# Fitting an antibody Fv to a LOB domain-containing protein

The target was a LOB domain-containing protein from Mesangiospermae: MGSGSPCASCKLLRRRCTKDCIFAPFFPADDPHKFAIVHKVFGASNVSKMLQELPAQQQGDAVSSLVYEVNDRMRDPVYG

The starting Fv, numbered sequentially along each chain, was: VH: QVQLQQSGTELKKPGASVKISCKATGYPFALLYIEWIKQRPGHGLEWIGEITVLDNSTNYNENFKGKATFTANTSSNTVYMQLSSLTSEDSAVYYCARRKLGRREEYWGQGTLVTVSA VL: DIVMTQSQKFMSTSVGDRVSVTCKASQNIGTKLAWYQEKPGQSPKTLIYSASTRASGVPDRFTGSASGTDFTLTITNVQSEDLAEYFCQQHYSSPYTFGGGTKLEIK

Predicted complex (target, then binder):
């Protein structure tokens, strides 16, 4: 009935998180930073469209690639 | 393995424009990042700019703003670079190079020779 | 713009030797440096990315290293097919500039 907590994506986007949410498997509520940085760089609609066009077994690797890309773009810390 | 195929040699007159294609196969196109590089003898390699296919965002070297324009066509898995108002200084080999988002390894296309002469 | 300096424009070596190609960045770029090999008549090929990570299919005799803003491509047991021009490129901050190149000649 009253479904569980919204995933990090739906919480940030201020929308209802359904059981068919394309983001929920990859952006759990207990890691809100993960979605926030991907959303800031690429936008939720682009990520959603990309996920919808991929076979399910490739979606996890694609999300991991986006997270890595965002971290790479934030520049390596230069401490010496 | 991702393959890049660039369009062929271009012979152009000053004042014309040219559109060079870079077709990618073997990987989801939306997950590619494409940069363009100019190679002219005596001038080394110059980075022209980049396009991220996922969000269609572009970033140009200031020296090429107004000269180069990038577009992507997802139905043909092809990135284009248009060079406008051609002069003899635009005569060069132009490379596209791609990487997969989340990876830093670059793969270069075969190059496209553009010759601008009267 | 970040200036990438390859002070050795031309180098000559013999098969079996060890040679080092250097590249210096005008500021800290972390590990965001790649090395490319351009053989005569061929397009550039990535040897090293992320300063020290060997690209797929590249022999172990090619290694990349970094010390501060000084980057080195080391080729051990040089082979005749290593005749090429070697370029560095930084991907730290746009425009993503290249070094001027180092032509390696094999005696």
């Amino acid at each position: 009935m009253g479904s569980g907590s919204p995933c990090a994506s739906c919480k940030l986007l201020r929308r209802r998180c359904t059981k068919d949410c394309i983001f929920a498997p990859f952006f759990p509520a207990d890691d809100p930073h993960k979605f926030a940085i991907v959303h800031k760089v690429f936008g939720a609609s682009n990520v959603s469209k990309m996920l919808q066009e991929l076979p399910a077994q490739q979606q996890g690797d694609a999300v991991s690639s986006l997270v890595y890309e965002v971290n790479d773009r934030m520049r390596d810390p230069v401490y010496g | 393995q991702v393959q890049l195929q660039q369009s062929g040699t271009e012979l152009k007159k000053p004042g014309a424009s040219v559109k060079i294609s870079c077709k990618a196969t073997g990987y989801p196109f939306a997950l590619l990042y494409i940069e363009w590089i100019k190679q002219r003898p005596g001038h080394g390699l110059e980075w022209i700019g980049e396009i991220t296919v996922l969000d269609n965002s572009t970033n140009y070297n200031e020296n090429f703003k107004g000269k180069a324009t990038f577009t992507a066509n997802t139905s043909s898995n092809t990135v284009y670079m248009q060079l406008s108002s051609l002069t003899s200084e635009d005569s060069a080999v132009y490379y596209c190079a791609r990487r997969k988002l989340g990876r830093r390894e670059e793969y270069w296309g075969q190059g496209t020779l553009v010759t601008v002469s009267a | 713009d970040i200036v990438m300096t390859q002070s050795q424009k031309f180098m000559s070596t013999s098969v079996g030797d060890r040679v080092s190609v250097t590249c210096k960045a005008s500021q800290n770029i972390g590990t965001k440096l790649a090395w490319y090999q351009e053989k005569p008549g061929q397009s550039p090929k990535t040897l090293i990315y992320s300063a020290s990570t060997r690209a797929s299919g590249v022999p172990d005799r090619f290694t990349g290293s970094a010390s501060g803003t000084d980057f080195t491509l080391t080729i051990t047991n040089v082979q005749s097919e290593d005749l090429a021009e070697y370029f560095c490129q930084q991907h730290y901050s746009s425009p993503y500039t290249f070094g001027g190149g180092t032509k390696l000649e094999i005696k």

All structures and binding outcomes described here were computed, and none was measured.

## 1. Light-chain position 32

The first variant swapped light-chain Lys32 to Arg. The lysine had hydrogen-bonded to the backbone of target Asp72. According to the prediction, this variant bound better than the starting design, and it became the incumbent. Arginine kept that bond, formed salt bridges with target Asp72 and Asp76, and lay against the latter. Its broad guanidinium group probably suited this acidic patch better than lysine's compact amine.

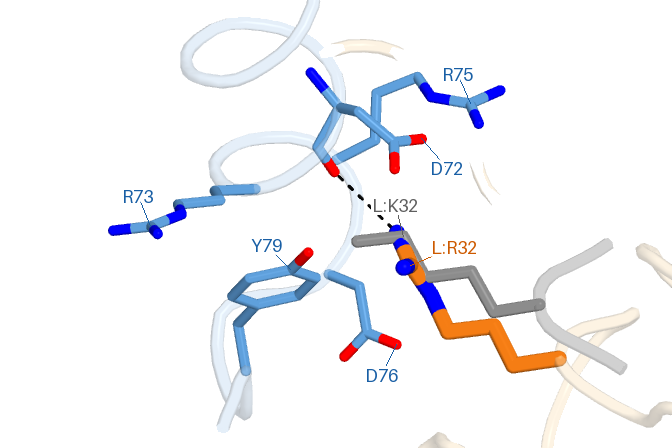
Light-chain Lys32 (gray) to Arg (orange), with target Asp72, Arg75, Asp76 and their neighbours in blue. In every panel, a dashed line is a polar contact in that particular model; the description keeps to bonds found in a majority of the models.

## 2. Heavy-chain position 99

Swapping heavy-chain Arg99 to Lys altered a residue salt-bridged to target Glu69, near the like charge of target Arg73. Once it was introduced, predicted binding was far looser. The variant could not be placed reliably on the target, so no contacts explained the loss, but positive charge alone appeared insufficient.

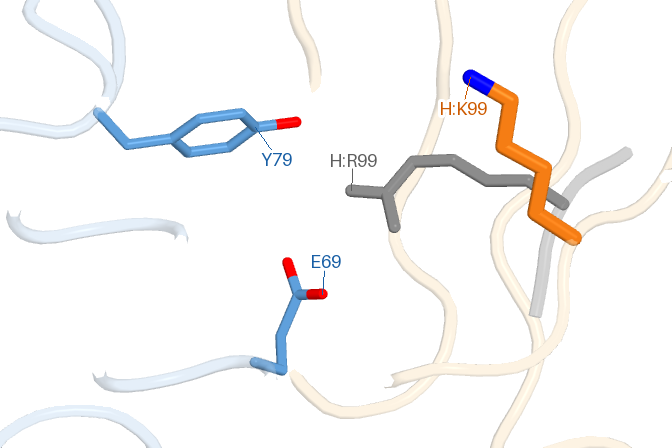
Heavy-chain Arg99 to Lys, with target Glu69 and Tyr79.

## 3. Heavy-chain position 102

Heavy-chain Gly102 to Tyr added a ring where the backbone had hydrogen-bonded to target Glu69. The swap seemed to diminish modelled affinity greatly. No dependable binding arrangement emerged, although the loop may have needed glycine's small size or flexibility.

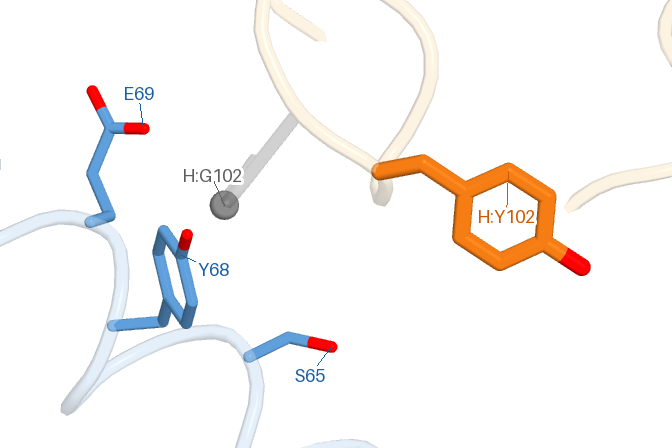
Heavy-chain Gly102 to Tyr, overlaid on the earlier pose, with target Ser65, Tyr68 and Glu69.

## 4. Heavy-chain position 104

Heavy-chain Arg104 to Tyr replaced a residue paired with target Asp72 and close to target Arg75. Where this swap was made, computed affinity fell steeply. The binder shifted, with tyrosine resting against target Tyr68 and Asp72 and hydrogen-bonding to the latter, while light-chain Arg32 lost its bridge to target Asp76. A neutral hydrogen bond was apparently a poor substitute for the ion pair.

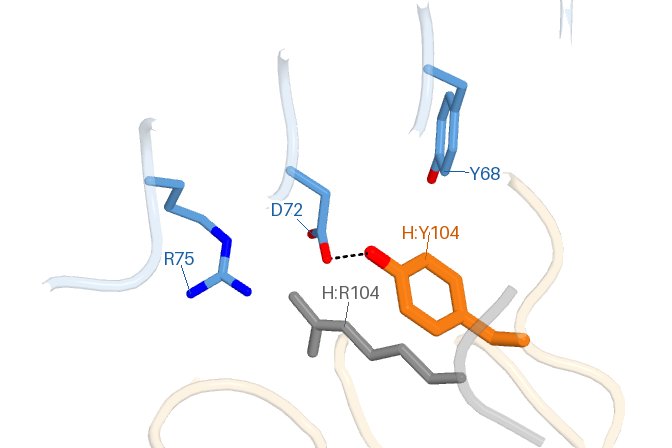
Heavy-chain Arg104 to Tyr, with target Tyr68, Asp72 and Arg75.

## 5. Heavy-chain position 101

Heavy-chain Leu101 to Val shortened a side chain that had leaned on target Glu69. The prediction flagged this variant as probably far looser than the incumbent. Its placement was too uncertain to interpret, though the shorter, beta-branched valine may have fitted poorly.

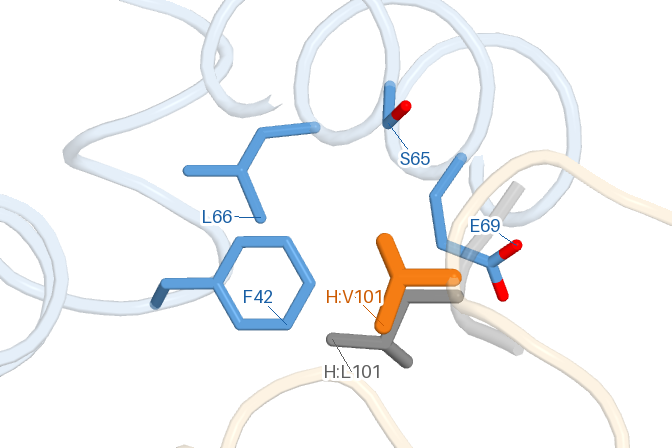
Heavy-chain Leu101 to Val, with target Phe42, Ser65, Leu66 and Glu69.

## 6. Heavy-chain position 55

Heavy-chain Asp55 to Asn neutralized a CDR-H2 residue that had only grazed target Val41, Phe42 and Asn46. The predicted effect on binding was positive, and the swap was carried forward. Asparagine hydrogen-bonded to the backbone of target Val41 and settled against Phe42, probably because its amide could donate a bond that aspartate could not. Elsewhere, heavy-chain Glu50 engaged target Tyr79, although light-chain Arg32 gave up its bond to the target backbone.

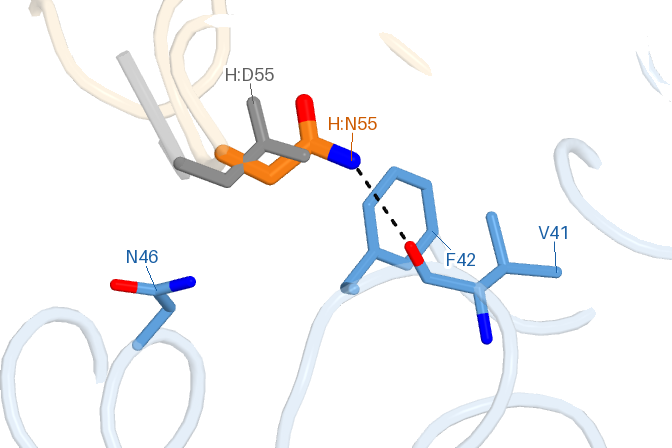
Heavy-chain Asp55 to Asn, with target Val41, Phe42 and Asn46.

## 7. Heavy-chain position 101

Heavy-chain Leu101 to Phe enlarged a residue that now touched target Leu66 and Glu69. By the prediction, the variant bound worse than the incumbent. The ring additionally reached target Phe42 and Ser65, but heavy-chain Leu54 parted from target Leu66. The extra bulk may have disturbed neighbouring contacts.

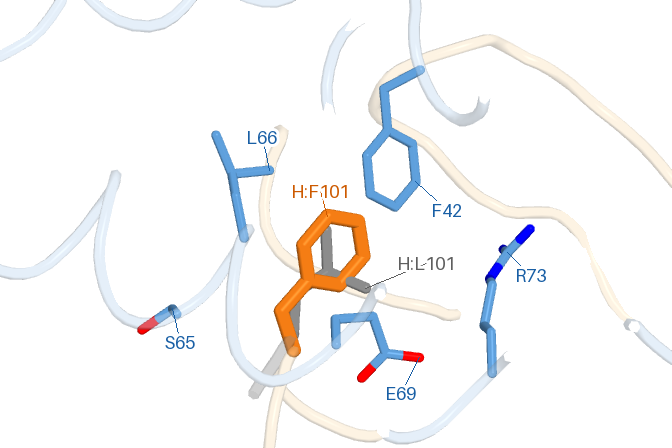
Heavy-chain Leu101 to Phe, with target Phe42, Ser65, Leu66 and Glu69.

## 8. Heavy-chain position 59 and light-chain position 93

This variant combined heavy-chain Asn59 to Tyr with light-chain Ser93 to Arg. The asparagine had contacted target Val78, and the serine had brushed target Arg75 and Asp76. With both introduced, modelled binding was tighter, and the variant became the incumbent.

Tyrosine covered target Val78 and Tyr79, while arginine lay along target Asp76 and Pro77. Light-chain Ser94 and Tyr96 gained hydrogen bonds to target Asp76 and Tyr79, respectively. The larger side chains probably enclosed this end of the target more fully, but neither swap could be credited alone.

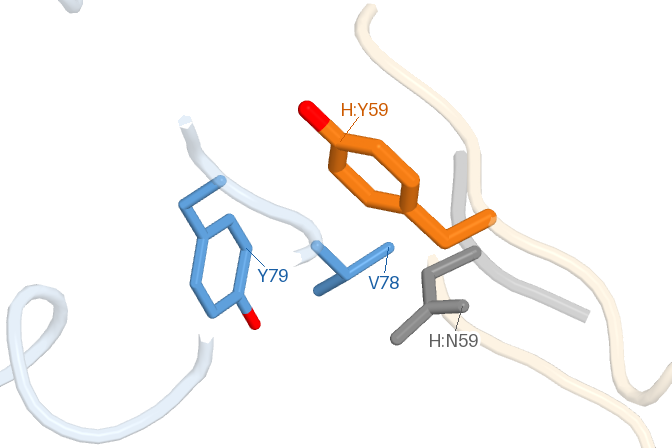
Heavy-chain Asn59 to Tyr, with target Val78 and Tyr79.

## 9. Light-chain position 32

Light-chain Arg32 to Gln removed the charge from a residue bridged to target Asp72 and pressed against target Arg75. This appeared to reduce predicted affinity sharply. Glutamine merely skimmed target Arg75, suggesting that the salt bridge and packing had outweighed any repulsion between the arginines.

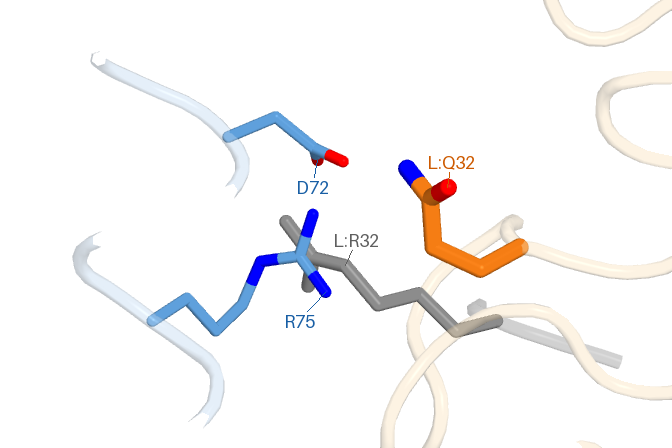
Light-chain Arg32 to Gln, with target Asp72 and Arg75.

## 10. Heavy-chain position 103

Heavy-chain Arg103 to Leu changed a residue in only glancing contact with target Ser65. With this swap, expected affinity dropped a long way. Leucine found no lasting partner, and light-chain Arg93 and Ser94 each lost a contact with target Asp76. The local contacts did not explain so large a loss; arginine may have supported the loop's shape or overall charge.

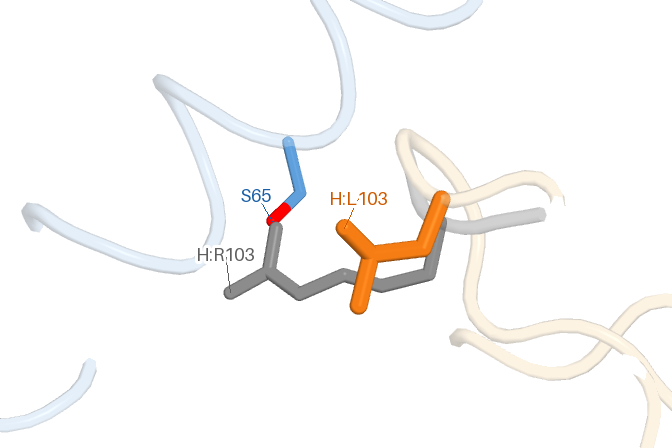
Heavy-chain Arg103 to Leu, with target Ser65.

## 11. Heavy-chain position 101

Heavy-chain Leu101 to Phe was tried on the newer incumbent, where leucine still met target Leu66 and Glu69. It was flagged in the prediction as probably much looser. The ring again added target Phe42 and Ser65, while light-chain Arg93 and Ser94 lost contacts with target Asp76. A broader local footprint seemed once more to come at a cost elsewhere.

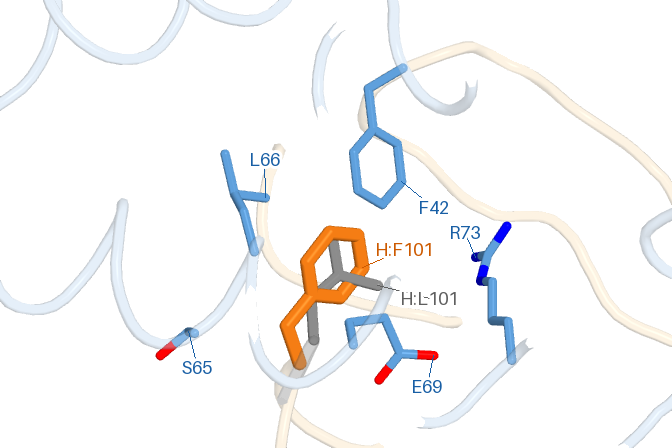
Heavy-chain Leu101 to Phe, with target Phe42, Ser65, Leu66 and Glu69.

## 12. Heavy-chain position 104 and light-chain position 91

Heavy-chain Arg104 to Lys accompanied light-chain His91 to Tyr. The arginine had salt-bridged target Asp72, and the histidine had scarcely reached target Arg75. Their computed effect on binding was strongly negative. Tyrosine's backbone hydrogen-bonded to target Arg75, but lysine held no stable contact, and heavy-chain Leu101 and Gly102 lost their hold on target Glu69. CDR-H3 had probably loosened, though either swap could have been responsible.

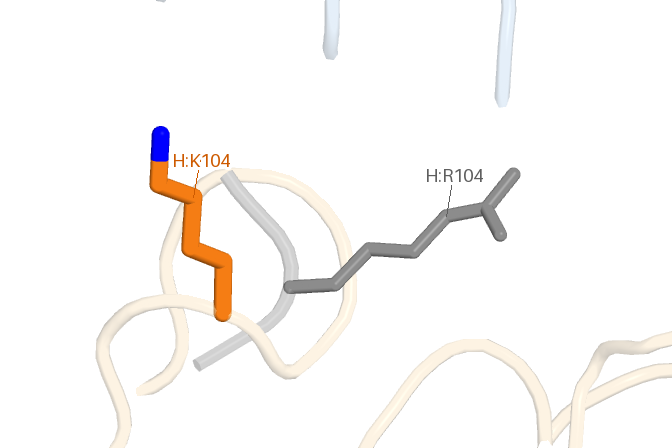
Heavy-chain Arg104 to Lys, with the old binder overlaid on the new pose and no target residue near enough to draw.

## 13. Light-chain position 96

Light-chain Tyr96 to Lys replaced a hydrogen-bonding partner of target Asp76 and Tyr79. The variant was predicted to bind far worse than the incumbent. Lysine retained only the bond to target Tyr79, and light-chain Arg93 no longer lay against target Asp76. The rigid ring had probably positioned its hydroxyl in a way that a flexible amine could not imitate.

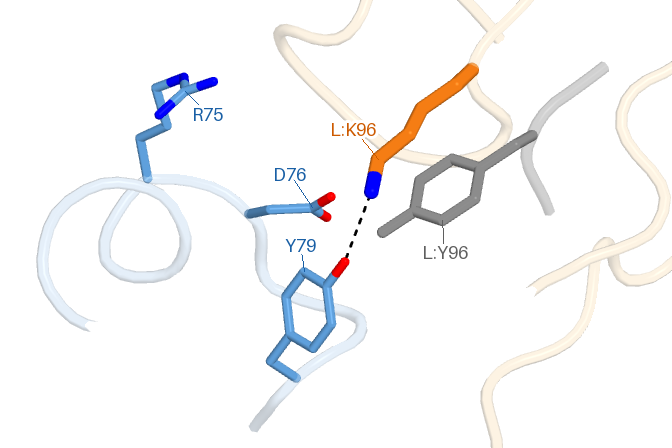
Light-chain Tyr96 to Lys, with target Arg75, Asp76 and Tyr79.

## 14. Heavy-chain position 54

Heavy-chain Leu54 to Phe enlarged a side chain nestled among target Phe42, Asn46, Met50 and Leu66. Introducing it gave much looser predicted binding. No trustworthy complex was obtained, leaving the cause uncertain, but the ring may have been too large for this mostly hydrophobic patch.

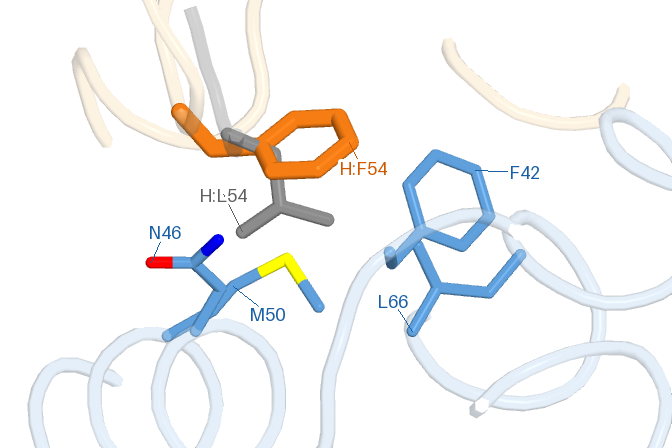
Heavy-chain Leu54 to Phe, with target Phe42, Asn46, Met50 and Leu66.

## 15. Heavy-chain position 102

Heavy-chain Gly102 to Leu altered the residue whose backbone bonded to target Glu69. The swap seemed to lower computed affinity. Leucine met target Tyr68, but the backbone bond vanished, as did the bridge from heavy-chain Arg104 to target Asp72. As with tyrosine, a bulky side chain probably hindered the loop's close approach.

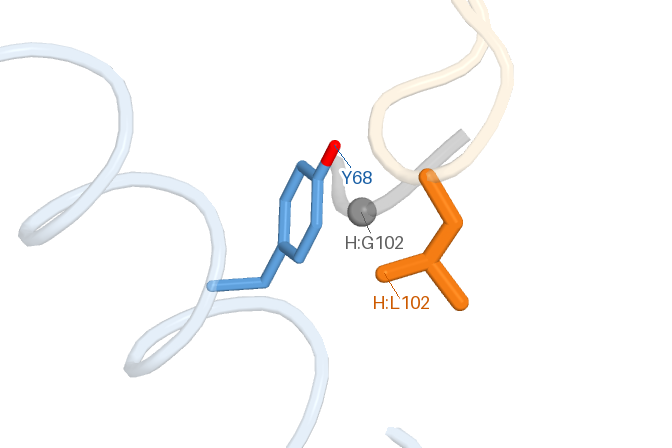
Heavy-chain Gly102 to Leu, with target Tyr68 and the old binder overlaid on the new pose.

## 16. Heavy-chain positions 30 and 99

Heavy-chain Ala30 to Pro was paired with heavy-chain Arg99 to Gln. Alanine had rested on target Met50, and arginine had bridged to target Glu69. Where both swaps were made, modelled affinity plunged. Proline hardly met target Met50 and glutamine had no persistent partner, although heavy-chain Arg104 picked up target Glu69. Losing arginine was a plausible cause, given the earlier lysine variant, but proline's share could not be separated.

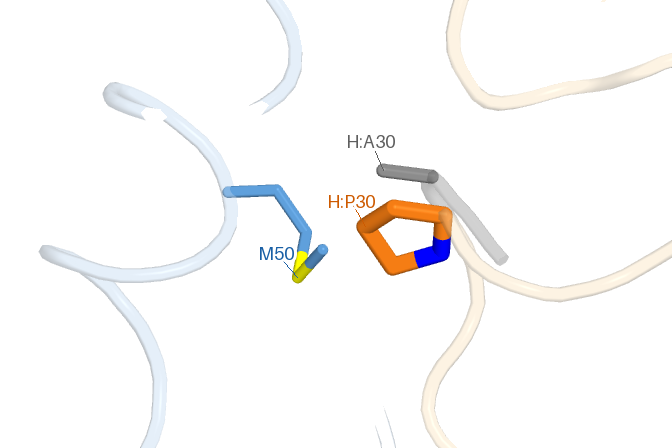
Heavy-chain Ala30 to Pro, with target Met50.

## 17. Heavy-chain position 54

Heavy-chain Leu54 to Val trimmed the residue spanning target Phe42, Asn46, Met50 and Leu66. The effect on predicted binding was severely negative. Valine reached only target Phe42 and Met50, and heavy-chain Leu101 also left target Leu66. The shorter side chain probably underfilled the patch.

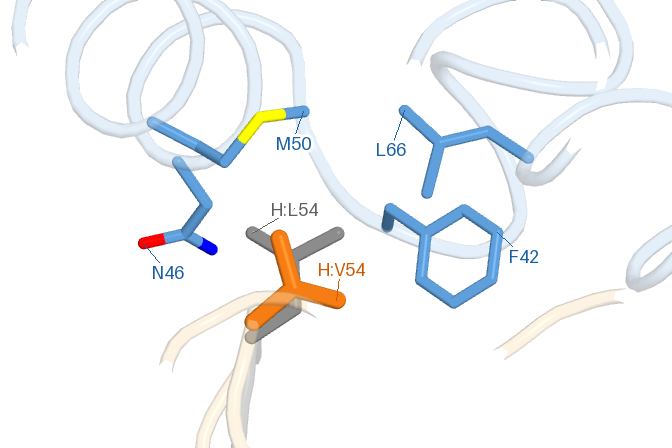
Heavy-chain Leu54 to Val, with target Phe42, Asn46, Met50 and Leu66.

## 18. Heavy-chain position 54

Heavy-chain Leu54 to Ala left just a methyl group facing those same target residues. According to the prediction, this variant bound far worse than the incumbent. Alanine touched only target Phe42, and the binder shifted, bringing heavy-chain Leu31 onto target Phe42 and Asn46. With larger and smaller replacements all faring poorly, leucine's size and shape appeared to match the site.

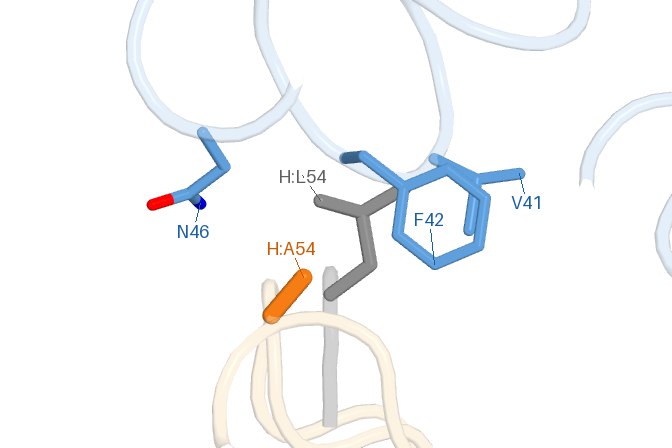
Heavy-chain Leu54 to Ala, with target Val41, Phe42 and Asn46 and the old binder overlaid on the new pose.

## What the predictions favored

The best design was variant 8, predicted to bind far better than the start. It carried light-chain Lys32 to Arg and Ser93 to Arg, with heavy-chain Asp55 to Asn and Asn59 to Tyr.

Its sequence was: VH: QVQLQQSGTELKKPGASVKISCKATGYPFALLYIEWIKQRPGHGLEWIGEITVLNNSTYYNENFKGKATFTANTSSNTVYMQLSSLTSEDSAVYYCARRKLGRREEYWGQGTLVTVSA VL: DIVMTQSQKFMSTSVGDRVSVTCKASQNIGTRLAWYQEKPGQSPKTLIYSASTRASGVPDRFTGSASGTDFTLTITNVQSEDLAEYFCQQHYRSPYTFGGGTKLEIK

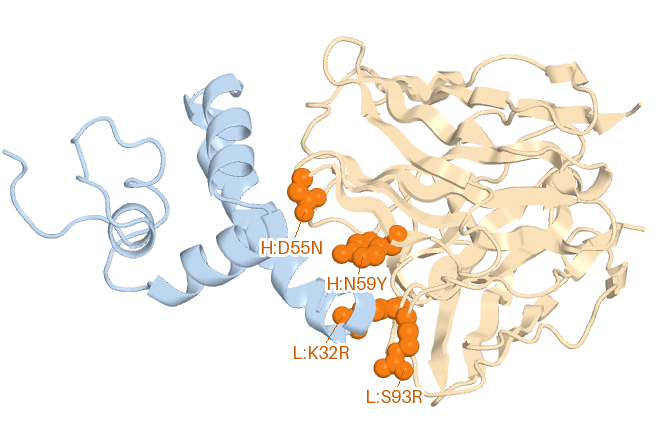
The final complex, with the target pale blue, the binder pale orange and the changed side chains as orange spheres.

Against the hydrophobic patch of target Phe42, Met50 and Leu66, the predictions favored leucines at heavy-chain positions 54 and 101, with a neutral amide at heavy-chain 55 to bond the target backbone. Along the acidic stretch, they favored arginine: heavy-chain 99 for target Glu69, and heavy-chain 104 and light-chain 32 for target Asp72. Heavy-chain Gly102 and Arg103 were also best retained. Around target Asp76 to Tyr79, they favored light-chain Tyr96 and, as a pair, heavy-chain Tyr59 and light-chain Arg93.

The changes to avoid were resizing either leucine, putting bulk on the glycine, and exchanging the salt-bridging arginines or light-chain Tyr96, even for residues that kept a charge or a hydrogen bond.